Editing a minibinder against an arginine--tRNA ligase

The surface we are looking at belongs to arginine--tRNA ligase from Labrys, the enzyme that attaches arginine to its tRNA. It comprises a short strand, a helix rich in alanine and glycine, and loops carrying aromatic and charged side chains.

The target sequence: MDLMEWLGHVVEGGIASLQAVGHLPADLDLTSIDIERPDEPGRGDFTCNAALVLSRPAGLPARTLAGLLAETLEGTEGIRAIEIAGPGFLNLTLTPAIWARMLAAVLEAGSRYGASERGGAGLSTIAFHATDPQSARPLSPARCEAVGTALANMLDHLGSRADRRFRTRPEKADVVVRLGPFLGLKGREAAAMAGHFADELDLSAIAGIVGRDAACLGMLMQPAGAPLMLDLDRLADQSHANAVFHLHYAHARCCALRLRGEEMVHVDFDHSRWDVRAFEDEGARLILRLLALYPSQIDLAVRQCEPYRLLQHLCGLAEGLHQQYYRSLGAPHLRFIRDDDRLLTGARLALVRGVETVLKSGLALLGSSAPNEMR

Our starting binder, 64 residues long: MEKFDLIVKRKKDGSASIKLIDKEKGSLAFQLIVSSYDDEVKENIKKFIKKLEEKKGQEVTLKE

A model of the two together, with the target as the first chain:
Amino acid sequence: MDLMEWLGHVVEGGIASLQAVGHLPADLDLTSIDIERPDEPGRGDFTCNAALVLSRPAGLPARTLAGLLAETLEGTEGIRAIEIAGPGFLNLTLTPAIWARMLAAVLEAGSRYGASERGGAGLSTIAFHATDPQSARPLSPARCEAVGTALANMLDHLGSRADRRFRTRPEKADVVVRLGPFLGLKGREAAAMAGHFADELDLSAIAGIVGRDAACLGMLMQPAGAPLMLDLDRLADQSHANAVFHLHYAHARCCALRLRGEEMVHVDFDHSRWDVRAFEDEGARLILRLLALYPSQIDLAVRQCEPYRLLQHLCGLAEGLHQQYYRSLGAPHLRFIRDDDRLLTGARLALVRGVETVLKSGLALLGSSAPNEMR
Amino acid sequence: MEKFDLIVKRKKDGSASIKLIDKEKGSLAFQLIVSSYDDEVKENIKKFIKKLEEKKGQEVTLKE
Repeated sequence: MDLMEWLGHVVEGGIASLQAVGHLPADLDLTSIDIERPDEPGRGDFTCNAALVLSRPAGLPARTLAGLLAETLEGTEGIRAIEIAGPGFLNLTLTPAIWARMLAAVLEAGSRYGASERGGAGLSTIAFHATDPQSARPLSPARCEAVGTALANMLDHLGSRADRRFRTRPEKADVVVRLGPFLGLKGREAAAMAGHFADELDLSAIAGIVGRDAACLGMLMQPAGAPLMLDLDRLADQSHANAVFHLHYAHARCCALRLRGEEMVHVDFDHSRWDVRAFEDEGARLILRLLALYPSQIDLAVRQCEPYRLLQHLCGLAEGLHQQYYRSLGAPHLRFIRDDDRLLTGARLALVRGVETVLKSGLALLGSSAPNEMR
Repeated sequence: MEKFDLIVKRKKDGSASIKLIDKEKGSLAFQLIVSSYDDEVKENIKKFIKKLEEKKGQEVTLKE
């Protein structure tokens, strides 16, 4: 189940109901309607701006339209609560059962989670243009390779056939990336690179210093259009200040929890065997929302030509896992593995396995491995 | 013949910025930021300049 696609259809159905009774015109542009994470805790699982977007076409105050829309959504299976907030946002709280169904779908899909056939097996070409059209500098081969590979992986994931011979001259292509300059290198080993690369730096040269994963992810740590200065010391740092370490450690933690829990519980796709109370606390809900948003983040990263967006999403998922793990150390009722409760443990290990699945898949899309253990 | 300046600026903390500037275009071709401007860095810079001048008919002026 693609939860965000389902929720989008639910909202569209509510809009259609209002059109049928004459509260909304028949011909509406829905492209600006978004369903997103709330900014603050306690505001439900998702927030929807439909009433704000449609207020002007409807000729109604946004909060009035939000009330009408909330009425159409009441009683929808999978929605626990609807709250109208601020100028007319709809805050939606979902049932634990719908979260369990989403998580089961993540586990069943595995590495294919968020994949689609939307690309129709169509060839997709990729070209890079400098953000400054007056620039005489060649585009960075390392940056083109890292960004291009990530976009190609995501295009293939969405059902296209990406041409991996990236066009590094200004040319027409199906995907055009505005690429900022690669300014240079920083750190203890930066001077050694001068002796190896008099004219240009490619990705393999950088990988020779910091490893392939750090080189790939390092090239993706700024928006594609922004200037990039690569900090070699940061990329080698074994702390959470290094996004590579942060992501790898989260994946390794998931693996460790899964292996420890497999001595007690076998997690399967049958979500009826999970104690859904595991999905009630805010920390678990944050993780579930980030899992649910993963497919839309892939699609958005491709549409915006911005692998940095997916990297940020994975970092947020890793942070959510780390914080839930640390909270569990001080709160026995939040422990992932409960000797006294196999169904609760099973549900929590299913959540952990969902995070493992998405981190591994997302890192692979960005050109990185996902180590099972940290060294 | 292409002409470059290699500009070294040392900082209080012992680090240094090393920029290769294309003199005709006035544009940054290459930059390094090193944590210490020591003999190893100086030797690598000398090797880099020699390689650049030998291979492409380029002239490099070192400015510290």

On the target, the strand runs from G184 to K186, with M229 nearby, and the helix spans A190 to G195. The loops include Q134 to R137, F182 and L183, and F197 to E200. Every structure and binding effect here is computed, not measured. Each candidate is made by editing the running best binder and is then compared with it.

Q: The starting design has no reliable pose on the target, so we cannot say what its loop residue L28 touches. What happens to binding when the binder carries L28Q?

A: Predicted binding stays level. Trading a greasy side chain for a polar amide leaves the pose unresolved, and we keep the starting design.

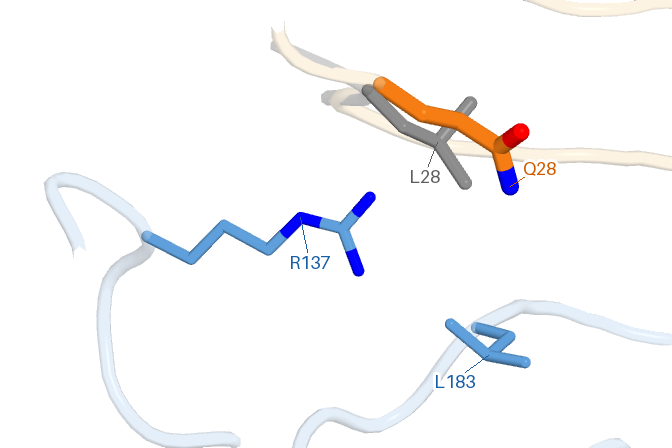
L28Q near target R137 and L183, with the old side chain gray, the new one orange and target residues blue. The close-ups each come from a single predicted structure, whose polar contacts are dashed; some don't hold up in repeat predictions, and the text doesn't count them.

Q: Binder K56 sits in the helix, with no known partner. Is the K56Y variant predicted to bind the target more strongly?

A: No, it appears comparable. An aromatic ring in place of the charge does not settle the binder, and the edit is dropped.

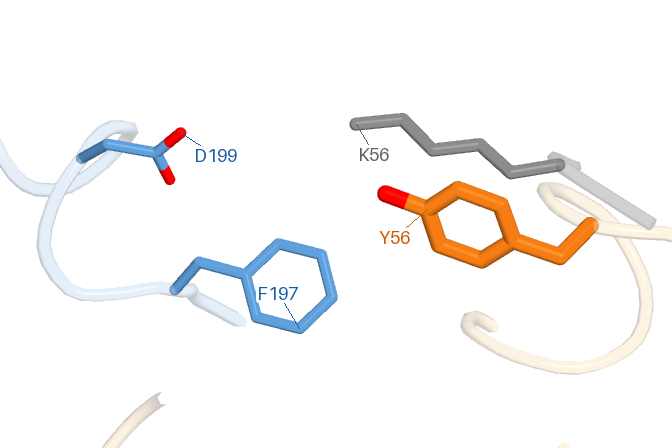
K56Y with target F197 and D199.

Q: Binder I33 lies in the third strand and S35 in the following loop, their contacts unknown. True or false: the I33H/S35D variant is predicted to bind less tightly than the running best.

A: True, it is expected to bind less tightly. Isoleucine generally suits a strand better than histidine, but without a dependable pose, contacts cannot explain the loss.

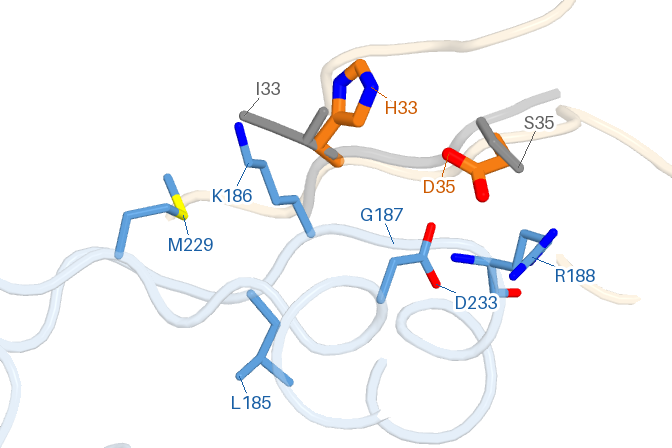
I33H/S35D with target L185 to R188, M229 and D233.

Q: Binder F48 is another helix residue with no assignable contacts. Would you say F48M pushes affinity up or down?

A: Neither direction, the prediction suggests. With flexible methionine replacing the ring, placement stays uncertain.

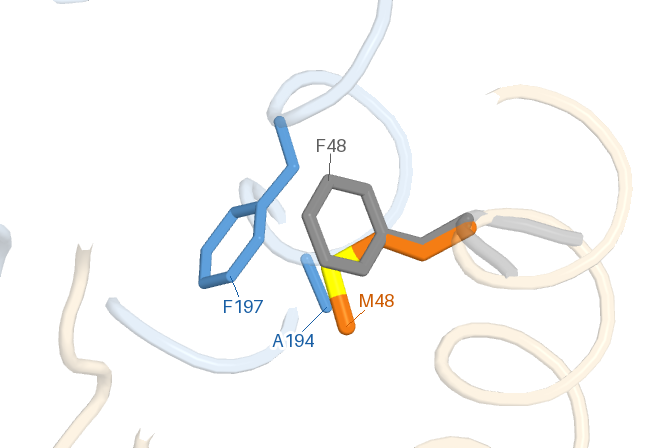
F48M with target A194 and F197, the old binder laid onto the new pose.

Q: Return to binder I33 and add V41 in the helix, both still unplaced. What happens to binding with I33L/V41L?

A: It is predicted to stay level. These conservative hydrophobic swaps yield no trustworthy pose, and the starting design remains the running best.

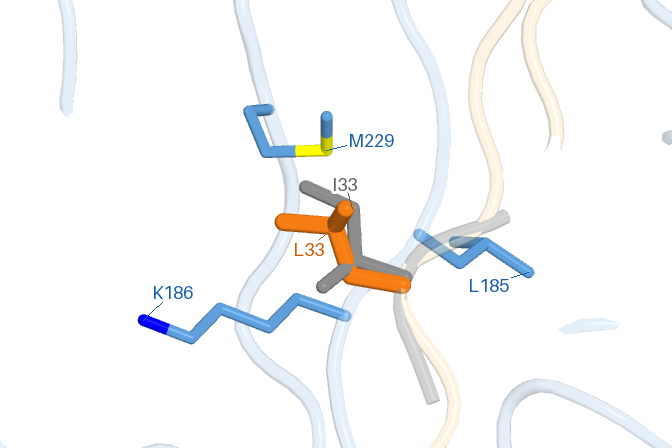
I33L with target L185, K186 and M229.

Q: Consider binder F48 again, its partners still unknown. Is the F48W variant predicted to bind more strongly?

A: Yes, it appears to, and it becomes the running best. The binder now has a credible pose, with W48 resting against target A194 and G195. Such small residues leave a helix surface open, and the broad indole may cover it better than phenylalanine or methionine can.

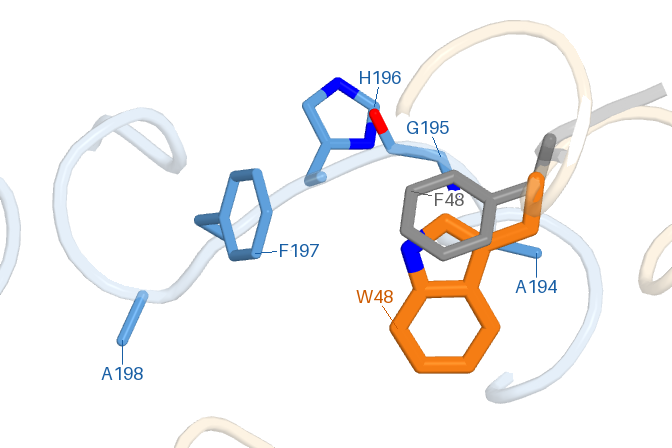
F48W with target A194 to A198.

Q: Binder S27, in a loop, has no lasting contact, while K51, in the helix, lies against target G195 and hydrogen-bonds to its backbone. True or false: S27E/K51H is predicted to bind less tightly than the running best.

A: False; modelled binding is much tighter, and both edits carry forward. Binder E27 forms a salt bridge with target R137 and hydrogen bonds to S135 and the A136 backbone, apparently outweighing the like charge of target D132 nearby. Binder H51 meets target F197 and hydrogen-bonds to E200. Elsewhere, binder I33 gains contact with target M229. Gripping both target loops plausibly helps, though we cannot divide the credit between the edits.

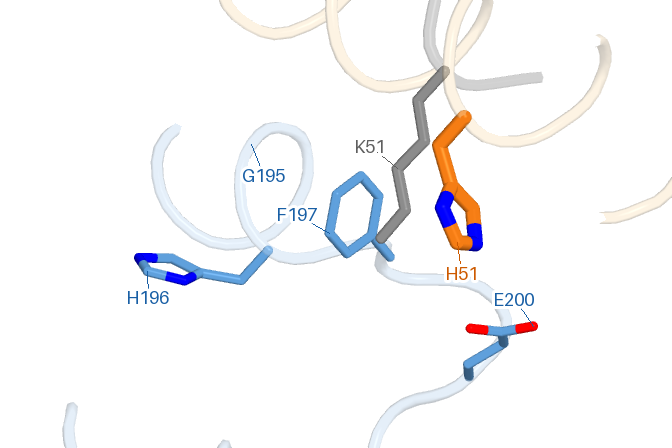
K51H with target G195, H196, F197 and E200.

Q: Binder E27 holds that polar network. Binder Q31, in the third strand, pairs its backbone with target L183 and L185 and touches M229. In your opinion, does E27Y/Q31F push affinity up or down?

A: Down, and sharply, in the prediction. Binder F31 preserves the backbone pairing and the contact with target M229. Binder Y27 lies against target A136, R137 and P138, but the salt bridge and hydrogen bonds vanish. That loss is the likelier cause, although the edits are not separated.

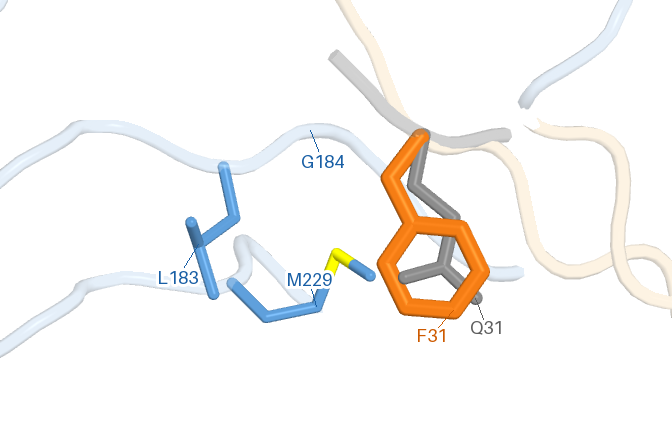
Q31F with target L183, G184 and M229.

Q: Just before the backbone-paired Q31, binder A29 grazes target R137 and F182, and binder F30 nestles among target F182 to L185, A198, D199 and L201. What happens to binding with A29R/F30G/Q31P?

A: Predicted binding deteriorates greatly, and the pose shifts. Binder R29 now pairs with the backbone of target A198, G30 only brushes target H196 to A198, and P31 moves to target L201. Glycine has no side chain to bury and proline no amide hydrogen to donate, so together they probably undo the original strand pairing.

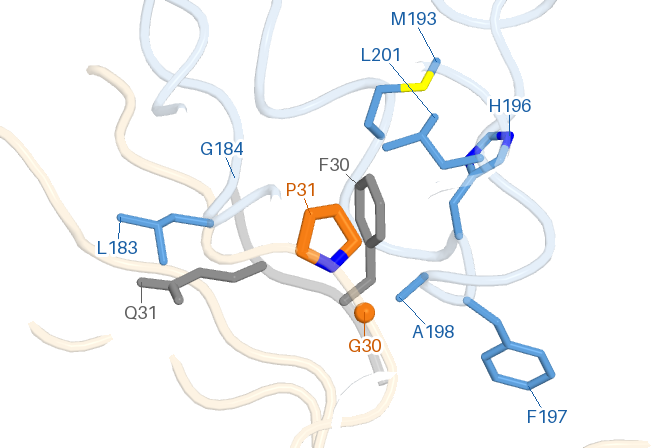
F30G/Q31P with target L183, G184, F197, A198 and L201, the old binder laid onto the new pose.

Q: Binder Q58 sits in a loop without a regular partner. Is the Q58W variant predicted to bind more strongly?

A: No, it appears comparable, and the running best stands. The tryptophan skims target R137, while binder L28 loses its backbone hydrogen bond to that arginine. So glancing a contact probably adds little.

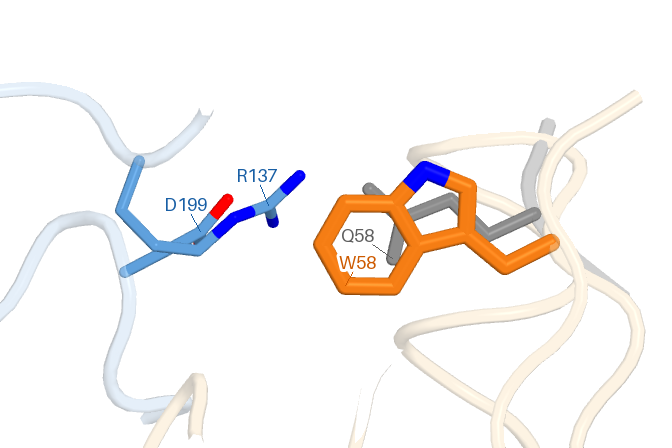
Q58W with target R137 and D199.

Q: Binder A29, remember, only grazes target R137 and F182. True or false: the A29F variant is predicted to bind less tightly.

A: False; computed binding is roughly equal, and the edit is not kept. The ring settles against target A136, R137 and P138, but binder K25 loses target A136 and binder H51 loses target F197. Gains and losses may cancel.

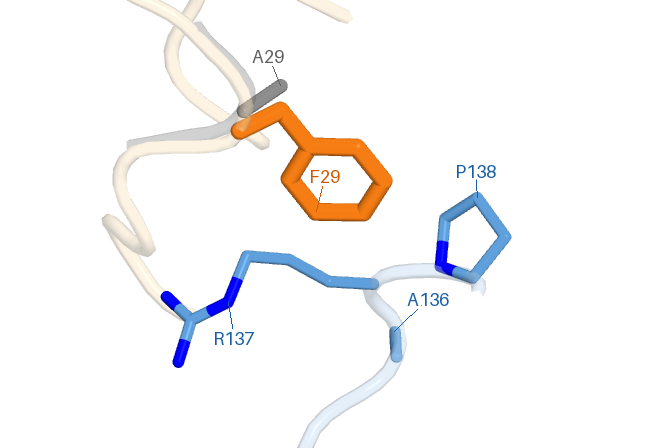
A29F with target A136, R137 and P138.

Q: Binder S36, in a loop, has no steady partner. In the helix, N44 touches target A191, A194 and G195 and hydrogen-bonds to the A191 backbone, while H51 engages target F197 and E200. Does S36K/N44W/H51K push affinity up or down?

A: Far down, as modelled. Binder K36 finds no partner, W44 keeps only target A194, and K51 returns to target G195. Binder I33 and V41 also lose contacts. Tryptophan may be too bulky at position 44, but the other edits could share the blame.

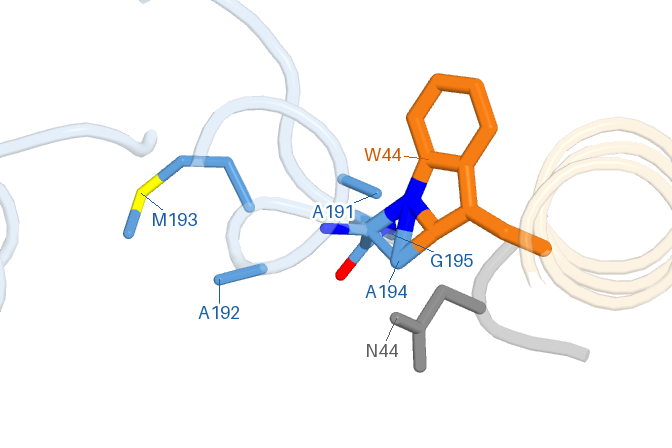
N44W with target A191 to G195.

Q: Binder D5, in the first strand, and Q58 make no lasting contact, whereas H51 still engages target F197 and E200. What happens to binding with D5N/H51M/Q58W?

A: Predicted binding improves, and this candidate becomes the running best. Binder N5 has no steady partner, M51 rests on target G195, and W58 skims target R137. Binder E2 gains a salt bridge to that arginine, while L28, L32 and V34 lose contacts. Q58W alone is neutral, which points to the other edits or the combination, but the contacts do not clearly explain the gain.

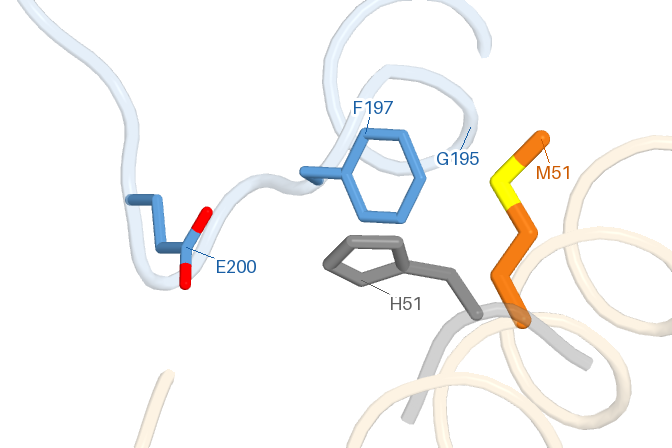
H51M with target G195, F197 and E200.

Q: Binder V34, in the third strand, lightly brushes target G187, A190 and A191, and binder L52, in the helix, has no steady partner. Is V34L/L52K predicted to bind more strongly?

A: No, it is expected to bind far more weakly. Binder L34 presses against target A190 and A191, and K52 stays unengaged. The binder's helix loses contacts, N44 with target A191, M51 with target G195, and K56 with target D199. The longer leucine may pry that helix away, or lysine may disturb the binder's own packing.

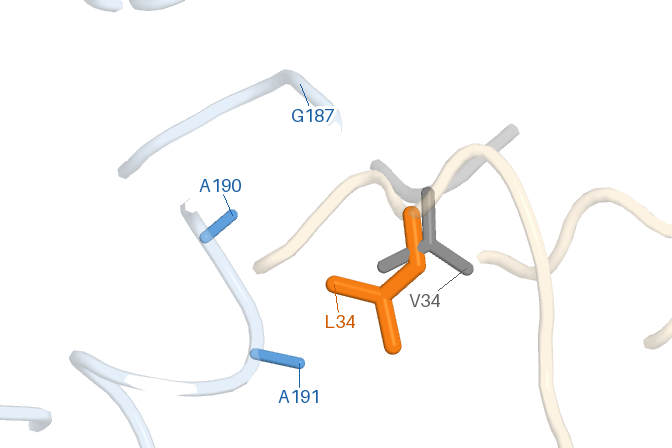
V34L with target G187, A190 and A191.

Q: Binder F30 lies against target F182 to L185 and A198, while binder K55, in the helix, makes no regular contact. True or false: F30W/K55Q is predicted to bind less tightly.

A: True, modelled binding weakens. Yet W30 keeps those partners, adds target F197 and L201, and hydrogen-bonds to the target's H196 backbone. The contacts do not explain the loss. Perhaps the larger ring fits with strain, or the lysine's charge helps near an acidic target loop.

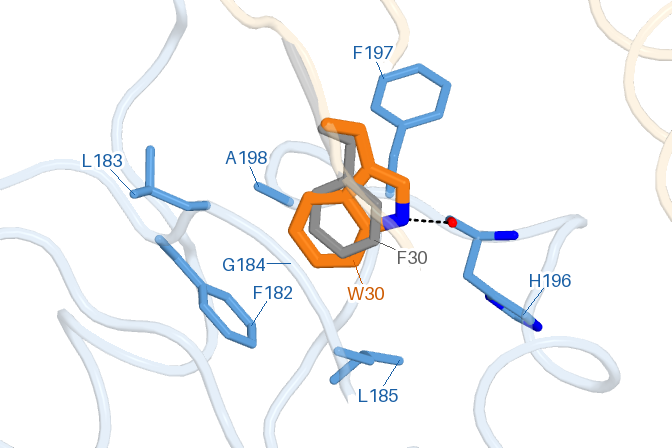
F30W with target F182 to L185 and H196 to A198.

Q: Binder I21, in the second strand, has no steady partner. Binder E27 hydrogen-bonds to target S135 and A136 and touches R137, and binder M51 rests on target G195. Which way would you expect I21V/E27S/M51Y to push affinity?

A: Down, by a large predicted margin. Neither V21 nor S27 holds the target, while Y51 keeps target G195 and hydrogen-bonds to target E200. Serine is probably too short to reach the target loop, though we cannot isolate its effect.

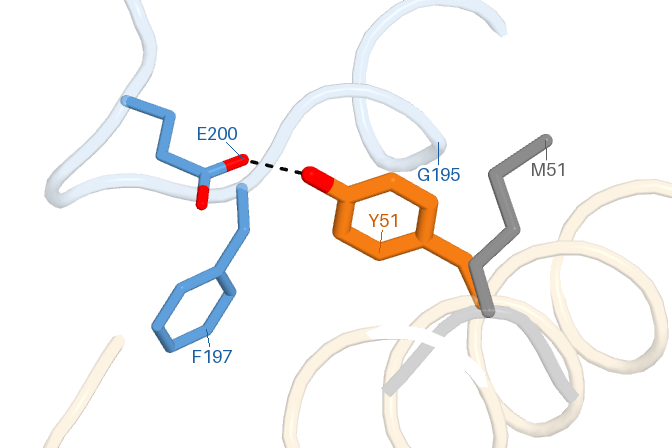
M51Y with target G195, F197 and E200.

Q: Binder E27 grips target S135 to R137, V34 brushes target G187, A190 and A191, and K55 has no lasting contact. What happens to binding with E27D/V34S/K55G?

A: Predicted binding deteriorates severely, and no reliable pose remains to inspect. Aspartate keeps the charge but shortens the reach, serine removes hydrophobic bulk from the strand, and glycine tends to destabilize helices. Any of these could contribute.

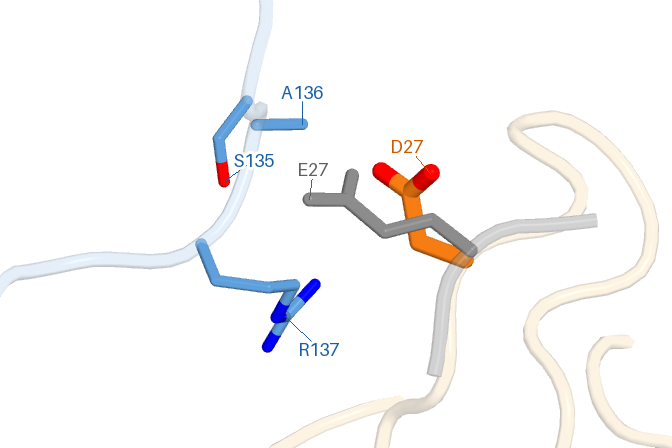
E27D with target S135, A136 and R137, the variant laid onto the earlier design's pose.

The best design overall carries D5N/S27E/F48W/K51M/Q58W relative to the start. It has a confidently modelled interface and is predicted to bind far better.

Its sequence: MEKFNLIVKRKKDGSASIKLIDKEKGELAFQLIVSSYDDEVKENIKKWIKMLEEKKGWEVTLKE

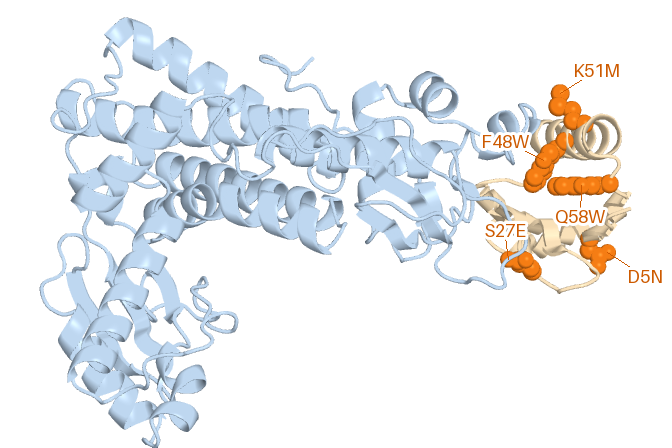
The final complex, with the target pale blue, the binder pale orange and side chains that differ from the start as orange spheres.

So what does this target want? The predictions favor a binder strand whose backbone, at positions 31 and 33, pairs with target L183, L185 and G187. Hydrophobic side chains support it: phenylalanine at 30 against target F182 to L185, leucine at 32 against target A190 and A194, and isoleucine at 33 against target K186 and M229.

Over the target helix, they favor tryptophan at binder position 48, the only gain traced to a single edit, accompanied by the smaller V41, N44 and M51. Around the rim they favor complementary polar groups: binder E27 reaching target S135 to R137, binder E2 pairing with target R137, and binder K56 pairing with target D199 and E200.

The predictions disfavor candidates that replace binder E27, put glycine and proline into the pairing strand, enlarge positions 30, 34 or 44, or put a charge at 52. Each of those warnings comes from combined edits, so treat them as likely hazards. Added contact alone does not ensure better predicted binding.